The target is a PAS domain-containing protein from Pseudomonadota. Its site is a largely hydrophobic surface of β-strands and adjoining loops, and the binder was a 68-residue miniprotein with two helices.

Target sequence: MIADSAVAAVVTNPRLPDNPIVACNDAFVALTGYAQDEVIGRNCRFLSGADTEGAAIDTIRGALKAQRPVLVELFNYRKDGTGFRNAVMIAPIFGADGALDWYLGSQVAVEDAGVPRRDEATALIATLTDRQRAVLTGMAEGQLNKQIAFDLGLTERTVKMHRAAMLRALGARTAADAIRLAIEAGL

Starting binder: MEEEELSEATKRILRKRARALAEVFVKVLEELGLLSENRAELFERVADELFDSFVSAFLKARRRRRRR

Co-folded model of the target and the binder:
């Protein structure tokens, strides 16, 4: 589970009726709770539900019609019914003849803490592994490495390792920069 | 007139997503028997193309939010 990519991905085939998913990775399975055999052949709208923003759906629809890339954030649902904010990026792939062959979709859960201040900071933090995110949260709360290690059931050495990897993943030069990103994202 | 530069942190996010998608795409082509070129070379080219697309989409999404 932890060793897998943090970024969910799907491939769809717009030449088939209703643009079905033809492939997905393990991160998509982990994110959504649907097994691969439950998703193949379905249109991604199955993730939508009662609170999914109509405007976001319209934006996606327009971009697909125009065969252009799109980034939107919308409320989606896992198999068990829990909701999450899904930062979706979709891009068309054209074949050698210039015709549309595929759409590639990327999904990242953005855990909305009710402070949507900085889309860039939120998107960046969403690329972290669960361990990296937990370490960043503790740092933003003012915890020392020892306290973070205790709370996570890790050694201080392991926390320092995750901290270094988290800084690299964020492109942050200092812990202070990483903490500022967390605060901007509402962590 | 305005700057369209993305931070290094944002570019890293978009690159990571682009590479994840490129990997899945190349796997689909392999499974369908449609690979006609070196797998690694195709992966890198598709990842770069996806990255450029995602940069464009990200900037467009940012402009939509600023209009609100």
């Amino acid at each position: 589970m932890i060793a897998d990519s943090a970024v969910a991905a799907v491939v769809t085939n717009p030449r088939l009726p209703d643009n079905p998913i033809v492939a997905c990775n393990d991160a998509f399975v982990a994110l959504t709770g649907y097994a691969q055999d439950e998703v193949i052949g379905r249109n991604c709208r199955f993730l939508s539900g009662a609170d999914t923003e109509g405007a976001a759906i319209d934006t996606i629809r327009g971009a697909l019609k125009a065969q252009r890339p799109v980034l939107v954030e919308l409320f989606n649902y896992r198999k068990d019914g829990t909701g999450f904010r899904n930062a979706v990026m979709i891009a068309p792939i054209f074949g050698a003849d210039g015709a549309l062959d595929w759409y590639l979709g990327s999904q990242v859960a953005v855990e909305d803490a009710g402070v949507p201040r900085r889309d860039e900071a939120t998107a960046l933090i969403a690329t972290l592994t669960d361990r990296q995110r937990a370490v960043l949260t503790g740092m933003a709360e003012g915890q020392l490495n020892k306290q973070i290690a205790f709370d996570l059931g890790l050694t201080e050495r392991t926390v320092k390792m995750h901290r270094a990897a988290m800084l690299r993943a964020l492109g942050a030069r200092t812990a202070a920069d990483a903490i500022r990103l967390a605060i901007e994202a509402g962590l | 007139m305005e700057e369209e530069e993305l931070s290094e942190a944002t570019k890293r996010i978009l690159r990571k997503r682009a590479r994840a998608l490129a990997e899945v795409f190349v796997k689909v082509l392999e499974e369908l028997g449609l690979l006609s070129e070196n797998r690694a070379e195709l992966f890198e080219r598709v990842a770069d193309e996806l990255f450029d697309s995602f940069v464009s989409a990200f900037l467009k999404a940012r402009r939509r939010r600023r209009r609100r």

All structures and outcomes here were computed, so no statement about binding rests on experiment. Each trial altered the working design, the best so far, and was judged against it. Only improvements were carried forward.

## Trial 1: Ile13Val + Arg62Val

The Ile13Val + Arg62Val variant's predicted affinity was lower than that of the starting design. Neither binder residue, Ile13 in the first helix or Arg62 in the second, had touched the target consistently, and the variant could not be placed reliably. Valine favors helices less than either, which may have mattered, but the contacts offered no explanation.

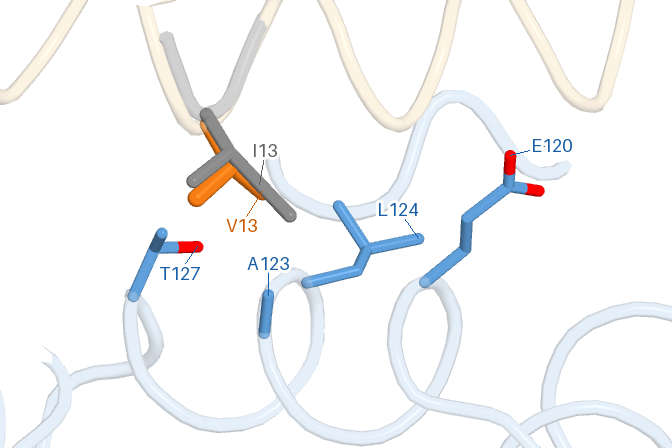
Ile13Val, overlaid on the earlier pose, with the old side chain gray, the new one orange and target Glu120, Ala123, Leu124 and Thr127 blue. These views use one predicted model apiece and draw its polar contacts as dashes; a bond that most other predictions lack is treated as absent in the text.

## Trial 2: Lys16Val

The Lys16Val form was predicted to perform on a par with the working design. Binder Lys16, in the first helix, had rested against target Val7, whereas the shorter valine found no lasting partner. The pose shifted, and binder Arg17 lost its packing against target Ser106. The lysine's contact appeared dispensable.

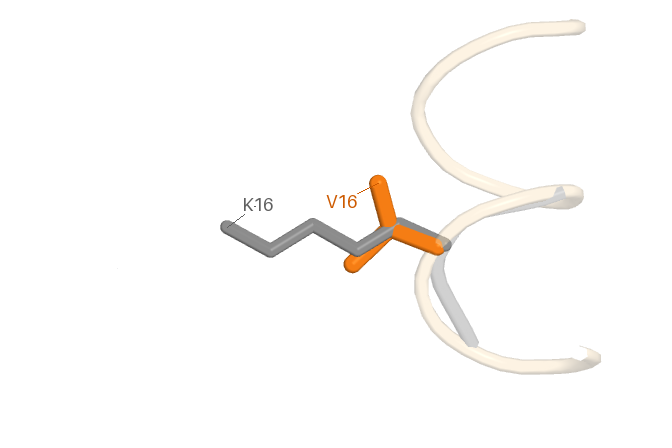
Lys16Val, with the old binder overlaid on the new pose and no target residue near enough to draw.

## Trial 3: Phe25Tyr + Leu32Met

With Phe25Tyr + Leu32Met, modelled affinity was essentially neither gained nor lost. In the binder's first helix, tyrosine occupied the same hydrophobic patch as phenylalanine, formed by target Ile93, Trp102 and Leu104. Methionine settled against target Trp102, which the leucine had only grazed, and the pose moved. Neither substitution was kept.

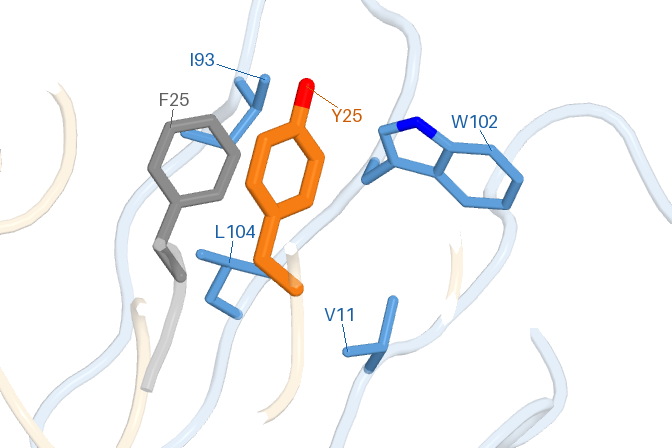
Phe25Tyr beside target Val11, Ile93, Trp102 and Leu104.

## Trial 4: Ala9Arg + Arg17Lys + Ala61Asn

The predicted interaction suffered with Ala9Arg + Arg17Lys + Ala61Asn, and no dependable pose emerged. Binder Ala9 had no regular partner, while Ala61, in the second helix, had lain against target Leu71.

Binder Arg17 had reached from the first helix across target Val7, Met89, Ser106 and Val108, hydrogen bonding to Ser106 and to the backbone of Ala87 and Ser106. Lysine keeps the charge but lacks the branched guanidinium group that can bridge such acceptors. That was a plausible cause, though the other substitutions could have contributed.

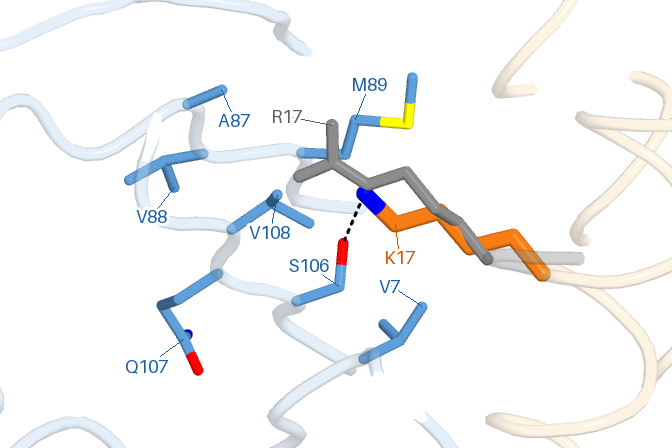
Arg17Lys among target Val7, Ala87, Met89, Ser106 and Val108.

## Trial 5: Ile13Thr + Ala20Lys + Phe58Glu

The Ile13Thr + Ala20Lys + Phe58Glu variant seemed, by prediction, to bind more weakly than the working design, and its placement was uncertain. Binder Ile13 had no stable contact, but Ala20 in the first helix had met target Val7, and Phe58 in the second had met target Leu71. Putting charged side chains against these nonpolar groups could have been costly at either spot.

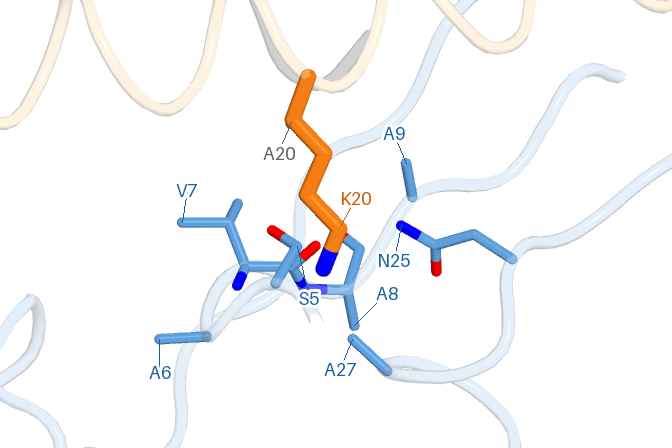
Ala20Lys, overlaid on the earlier pose, near target Ser5, Ala6, Val7, Ala9 and Asn25.

## Trial 6: Phe25Tyr + Ser56Glu

Against the target, the Phe25Tyr + Ser56Glu form was predicted to outperform the working design. Binder Tyr25 again retained the ring's contacts with target Ile93, Trp102 and Leu104. In the second helix, Ser56 had made no sustained contact, but the longer, negatively charged glutamate formed a salt bridge with target Arg68 and leaned on Pro69.

The new charge pair was an attractive explanation, although neither substitution was tested alone. Both entered the working design.

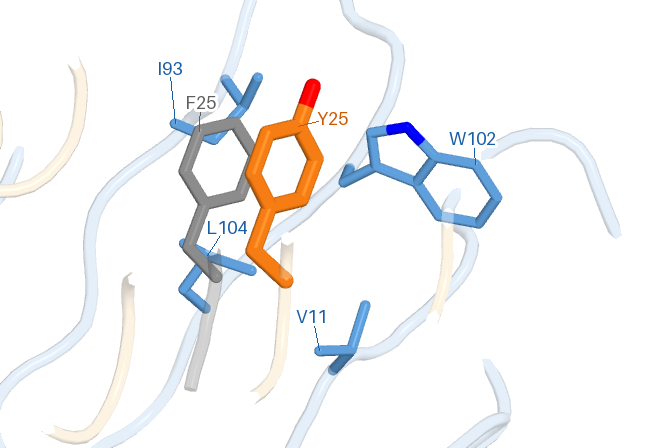
Phe25Tyr with target Val11, Ile93, Trp102 and Leu104.

## Trial 7: Arg17Met + Leu32Glu + Arg64Trp

Arg17Met + Leu32Glu + Arg64Trp brought a large loss of predicted affinity and left no trustworthy pose. Methionine could not supply the side-chain hydrogen bonds of binder Arg17. Glutamate put a charge where binder Leu32 now lay against target Trp102. Tryptophan replaced binder Arg64, which had hydrogen bonded from the second helix to the backbone of target Leu71. Any of these could have hurt.

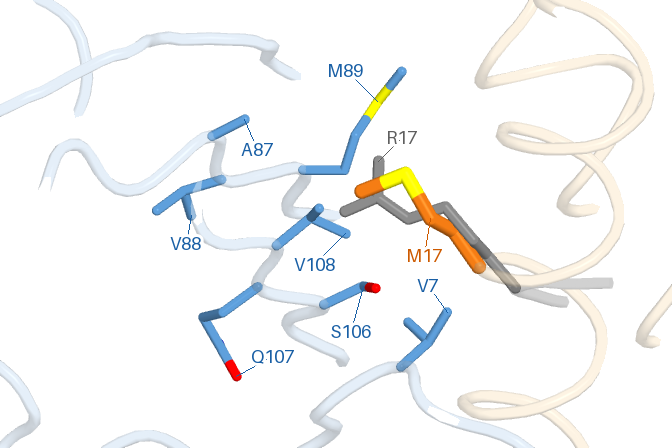
Arg17Met among target Val7, Ala87, Met89, Ser106 and Val108.

## Trial 8: Arg17Leu + Val46Ala + Arg65Val

The modelled interaction suffered badly with Arg17Leu + Val46Ala + Arg65Val, and the binder could not be positioned with confidence. In its second helix, Val46 had only brushed target Ile93, but Arg65 had formed a salt bridge with target Glu73. Nonpolar side chains could replace neither that bridge nor the hydrogen bonds of binder Arg17, so the loss of polar anchoring was a reasonable suspect.

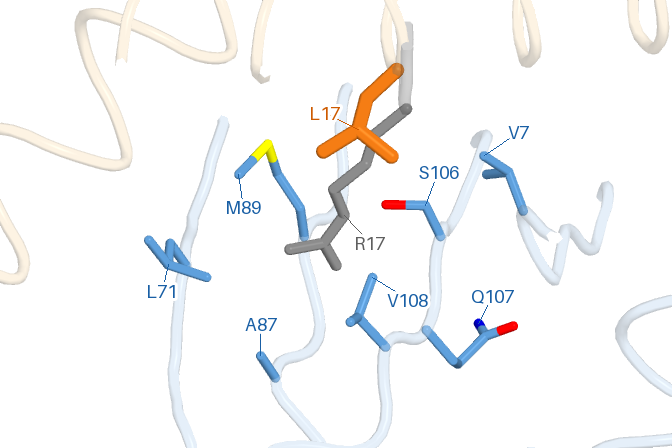
Arg17Leu near target Val7, Leu71, Ala87, Met89, Ser106 and Val108.

## Trial 9: Leu21Ile

The Leu21Ile variant's computed affinity was far lower than that of the working design. Binder Leu21, in the first helix, had lain over target Ala9, Leu104, Gly105 and Ser106. Isoleucine kept Leu104 and Ser106 but exchanged Ala9 and Gly105 for Met89 as the pose shifted.

The two side chains are isomers, so shape was the likely problem. Isoleucine branches next to the backbone, and bulk there may have kept the helix from seating against the strands.

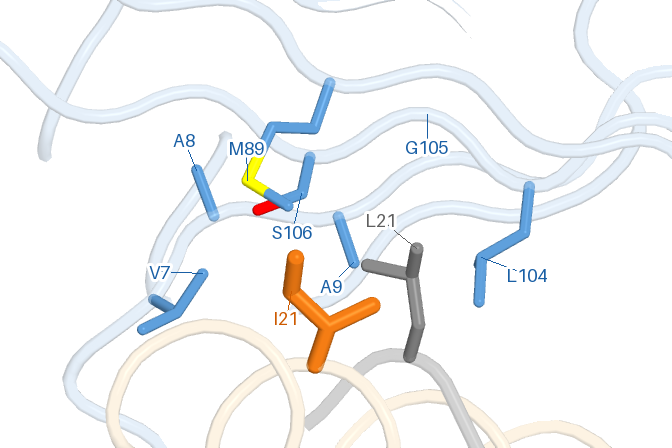
Leu21Ile over target Ala9, Met89, Leu104, Gly105 and Ser106.

## Trial 10: Tyr25Ile

The Tyr25Ile form was predicted to perform much worse than the working design, and it yielded no reliable pose. Both phenylalanine and tyrosine at this binder position had spanned target Ile93, Trp102 and Leu104. Isoleucine is hydrophobic too, but presumably lacked the reach and flat face that this patch favored.

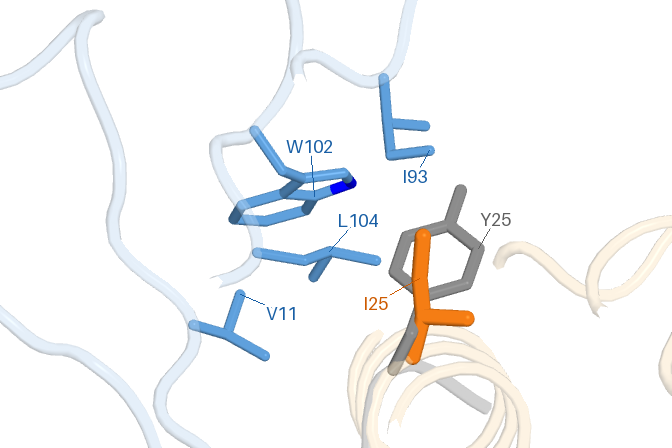
Tyr25Ile beside target Val11, Ile93, Trp102 and Leu104.

## Trial 11: Leu14Phe + Glu56Gln + Arg65Tyr

As a result of Leu14Phe + Glu56Gln + Arg65Tyr, predicted affinity was lost. In the binder's first helix, phenylalanine kept Leu14's contact with target Met89 and added Leu71. Neutral Gln56 and Tyr65, however, made no lasting contacts, giving up the salt bridges to target Arg68 and Glu73.

The pose shifted, bringing binder Phe54 to target Ile90 while parting binder Leu29 from target Trp102, and binder Ala57 from target Val70 and Leu71. The added hydrophobic contacts apparently did not make up for these losses.

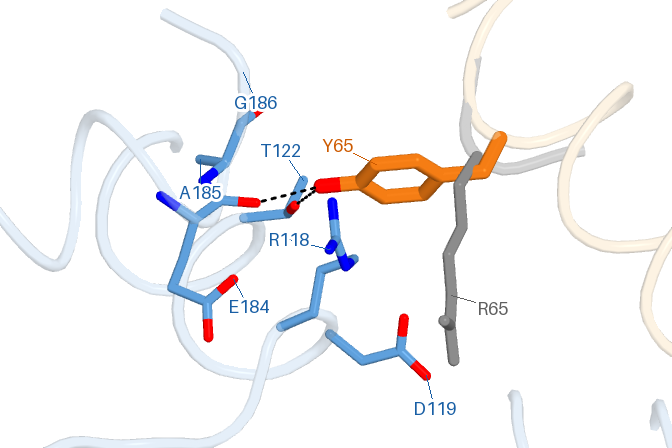
Arg65Tyr, with the old binder overlaid on the new pose, near target Arg118, Asp119, Thr122 and Glu184.

## Trial 12: Ala20Lys + Val46Leu + Arg64Asp

The predicted interaction deteriorated sharply with Ala20Lys + Val46Leu + Arg64Asp, and no convincing pose was found. Binder Val46 had been marginal, just reaching target Ile93. Lysine again replaced a small residue facing target Val7, and aspartate could not donate binder Arg64's hydrogen bond to the target Leu71 backbone. Both Ala20Lys variants had now scored poorly, which hinted at crowding without isolating it.

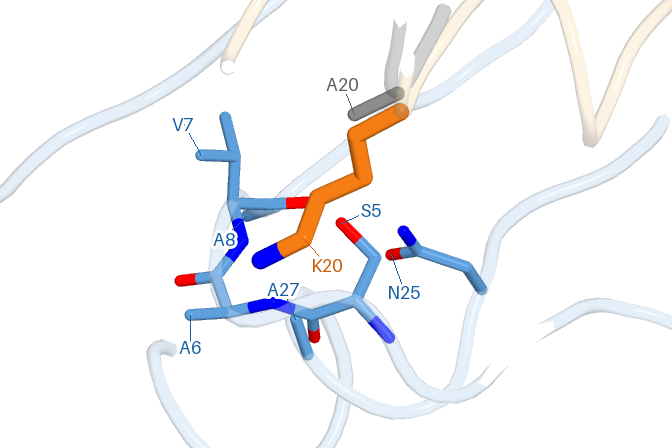
Ala20Lys, overlaid on the earlier pose, beside target Ser5, Ala6, Val7 and Asn25.

## Trial 13: Arg17Gln

The Arg17Gln variant's expected affinity was far below that of the working design. Glutamine still touched target Val7 and hydrogen bonded to Ser106. It lost the packing against target Met89, Ser106 and Val108, along with the backbone hydrogen bonds to Ala87 and Ser106.

This substitution stood alone, so it established the importance of binder Arg17 in the models. Arginine's length and guanidinium group together seemed necessary, consistent with the earlier lysine, methionine and leucine variants.

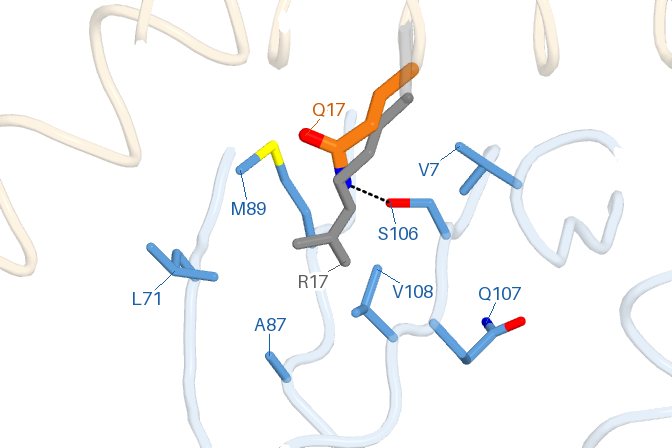
Arg17Gln near target Val7, Ala87, Met89, Ser106 and Val108.

## Trial 14: Lys27Met + Arg39Met

The Lys27Met + Arg39Met form fell short of the working design in the predictions. In the binder's first helix, Lys27 had skimmed target Met1, and methionine instead lay against target Ile2. Binder position 39, in the second helix, had no regular contact before or after. Elsewhere, the salt bridge between binder Glu56 and target Arg68 disappeared. That may have contributed, though the local contacts did not explain why it broke.

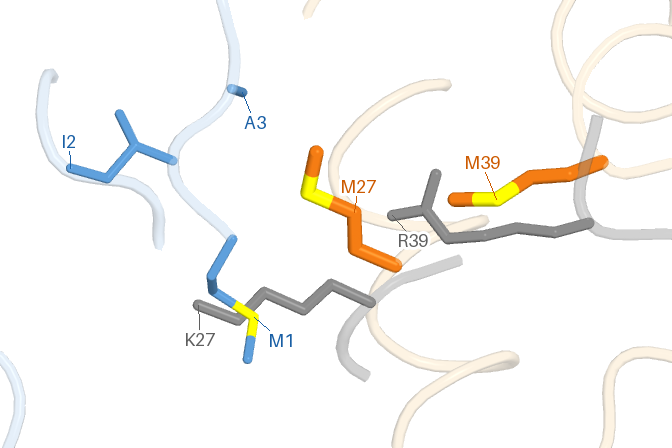
Lys27Met + Arg39Met, with target Met1, Ile2 and Ala3.

## Trial 15: Ala20Ser + Val28Leu + Leu32Arg

With Ala20Ser + Val28Leu + Leu32Arg, all in the binder's first helix, predicted affinity was gained. Serine kept alanine's contact with target Val7 and added a hydrogen bond to its backbone. Leucine extended valine's contact with target Val11 to include Ala23 and Trp102. Arg32 only grazed target Val22 and Trp102, and binder Leu29 lost contact with Trp102.

Binder Val24 also gained target Ala23 and Cys24, and binder Phe54 gained target Ser106. The small hydrogen bond donor and the longer hydrophobic side chain both looked well suited, but their contributions could not be separated. All three substitutions were carried forward.

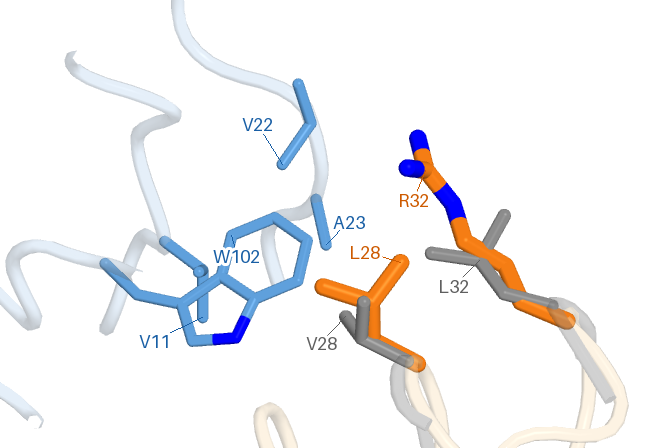
Val28Leu + Leu32Arg beside target Val11, Val22, Ala23 and Trp102.

## Trial 16: Leu21Ala

The modelled interaction benefited from Leu21Ala. Alanine retained the leucine's contact with target Leu104 but gave up Ala9 and Gly105, while binder Phe54, in the second helix, newly reached target Ala91.

Taken with the isoleucine result, this suggested a tight space where leucine was tolerated, branching near the backbone was not, and a methyl group let the helices settle more comfortably. Ala21 joined the working design.

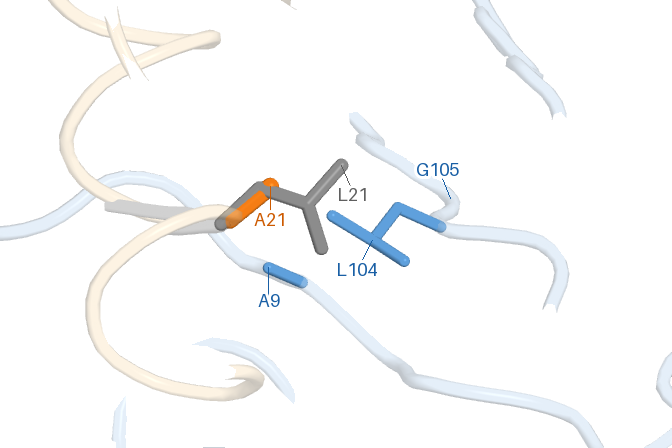
Leu21Ala, with the old binder overlaid on the new pose, over target Ala9, Leu104 and Gly105.

## Trial 17: Leu28Val + Ala57Val

The Leu28Val + Ala57Val variant's predicted affinity was much lower than that of the working design. Binder Val28 kept target Val11 but no longer reached Ala23 or Trp102. In the second helix, Val57 met the same target residues as alanine, namely Pro69, Val70 and Leu71.

Binder Lys16 gained target Asp4 and binder Phe58 gained target Met89, but binder Phe54 and Glu56 lost their packing against target Ala91 and Pro69, respectively. Too little reach at position 28, too much bulk at 57, or both could have been responsible.

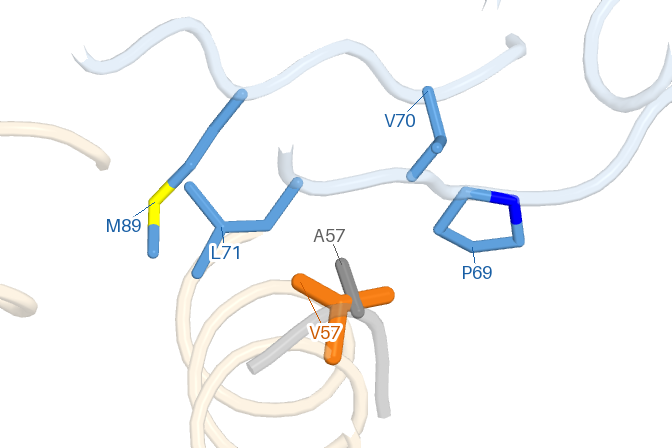
Ala57Val against target Pro69, Val70, Leu71 and Met89.

## Trial 18: Tyr25Phe + Ser53Met

The Tyr25Phe + Ser53Met form was predicted to perform far worse than the working design, with no credible pose. Phenylalanine had previously made the same contacts as binder Tyr25, with target Ile93, Trp102 and Leu104. Suspicion therefore leaned toward methionine crowding target Pro69, where the small Ser53 of the binder's second helix had sat, though a role for the tyrosine hydroxyl could not be excluded.

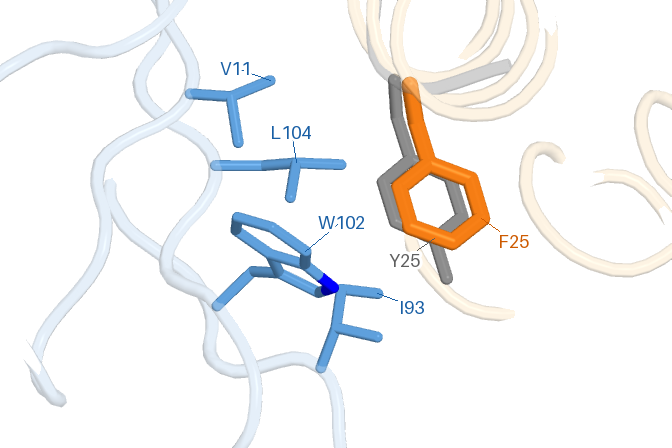
Tyr25Phe, overlaid on the earlier pose, beside target Val11, Ile93, Trp102 and Leu104.

## The final design and the target's preferences

The best design came from trial 16 and carried Ala20Ser + Leu21Ala + Phe25Tyr + Val28Leu + Leu32Arg + Ser56Glu. It was predicted to bind far better than the starting design, with a confidently modelled interface.

Final binder: MEEEELSEATKRILRKRARSAAEVYVKLLEERGLLSENRAELFERVADELFDSFVEAFLKARRRRRRR

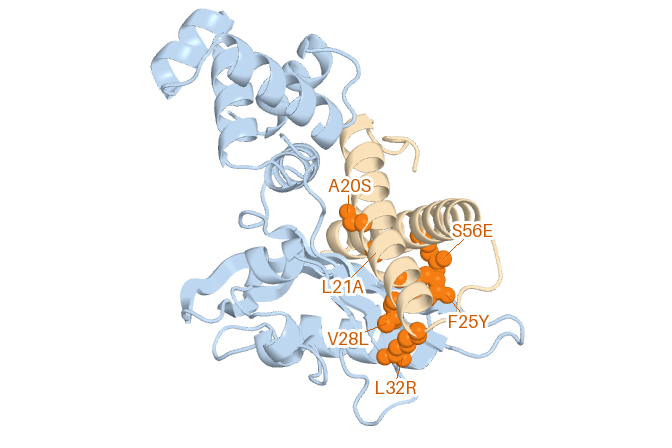
The final complex, with the target pale blue, the binder pale orange and the substituted side chains as orange spheres.

On the binder's first helix, the predictions most clearly favored arginine at 17 to hydrogen bond with the target backbone at Ala87 and Ser106, alanine at 21 over target Leu104, and an aromatic ring at 25 against target Ile93, Trp102 and Leu104. Evidence from combined substitutions also supported serine at 20 beside target Val7 and leucine at 28 reaching target Val11, Ala23 and Trp102.

On the second helix, the favored design paired Glu56 with target Arg68, kept small residues at 53 and 57 near target Pro69, and offered Arg64 to the target Leu71 backbone. Binder Leu14, Val24, Leu50, Phe54, Phe58 and Ala61 completed the hydrophobic face, though none was tested alone.

The predictions argued against replacing binder Arg17 or placing isoleucine at 21 or 25. More tentatively, they disfavored lysine at 20, added bulk at 53 or 57, and loss of the charge at 56.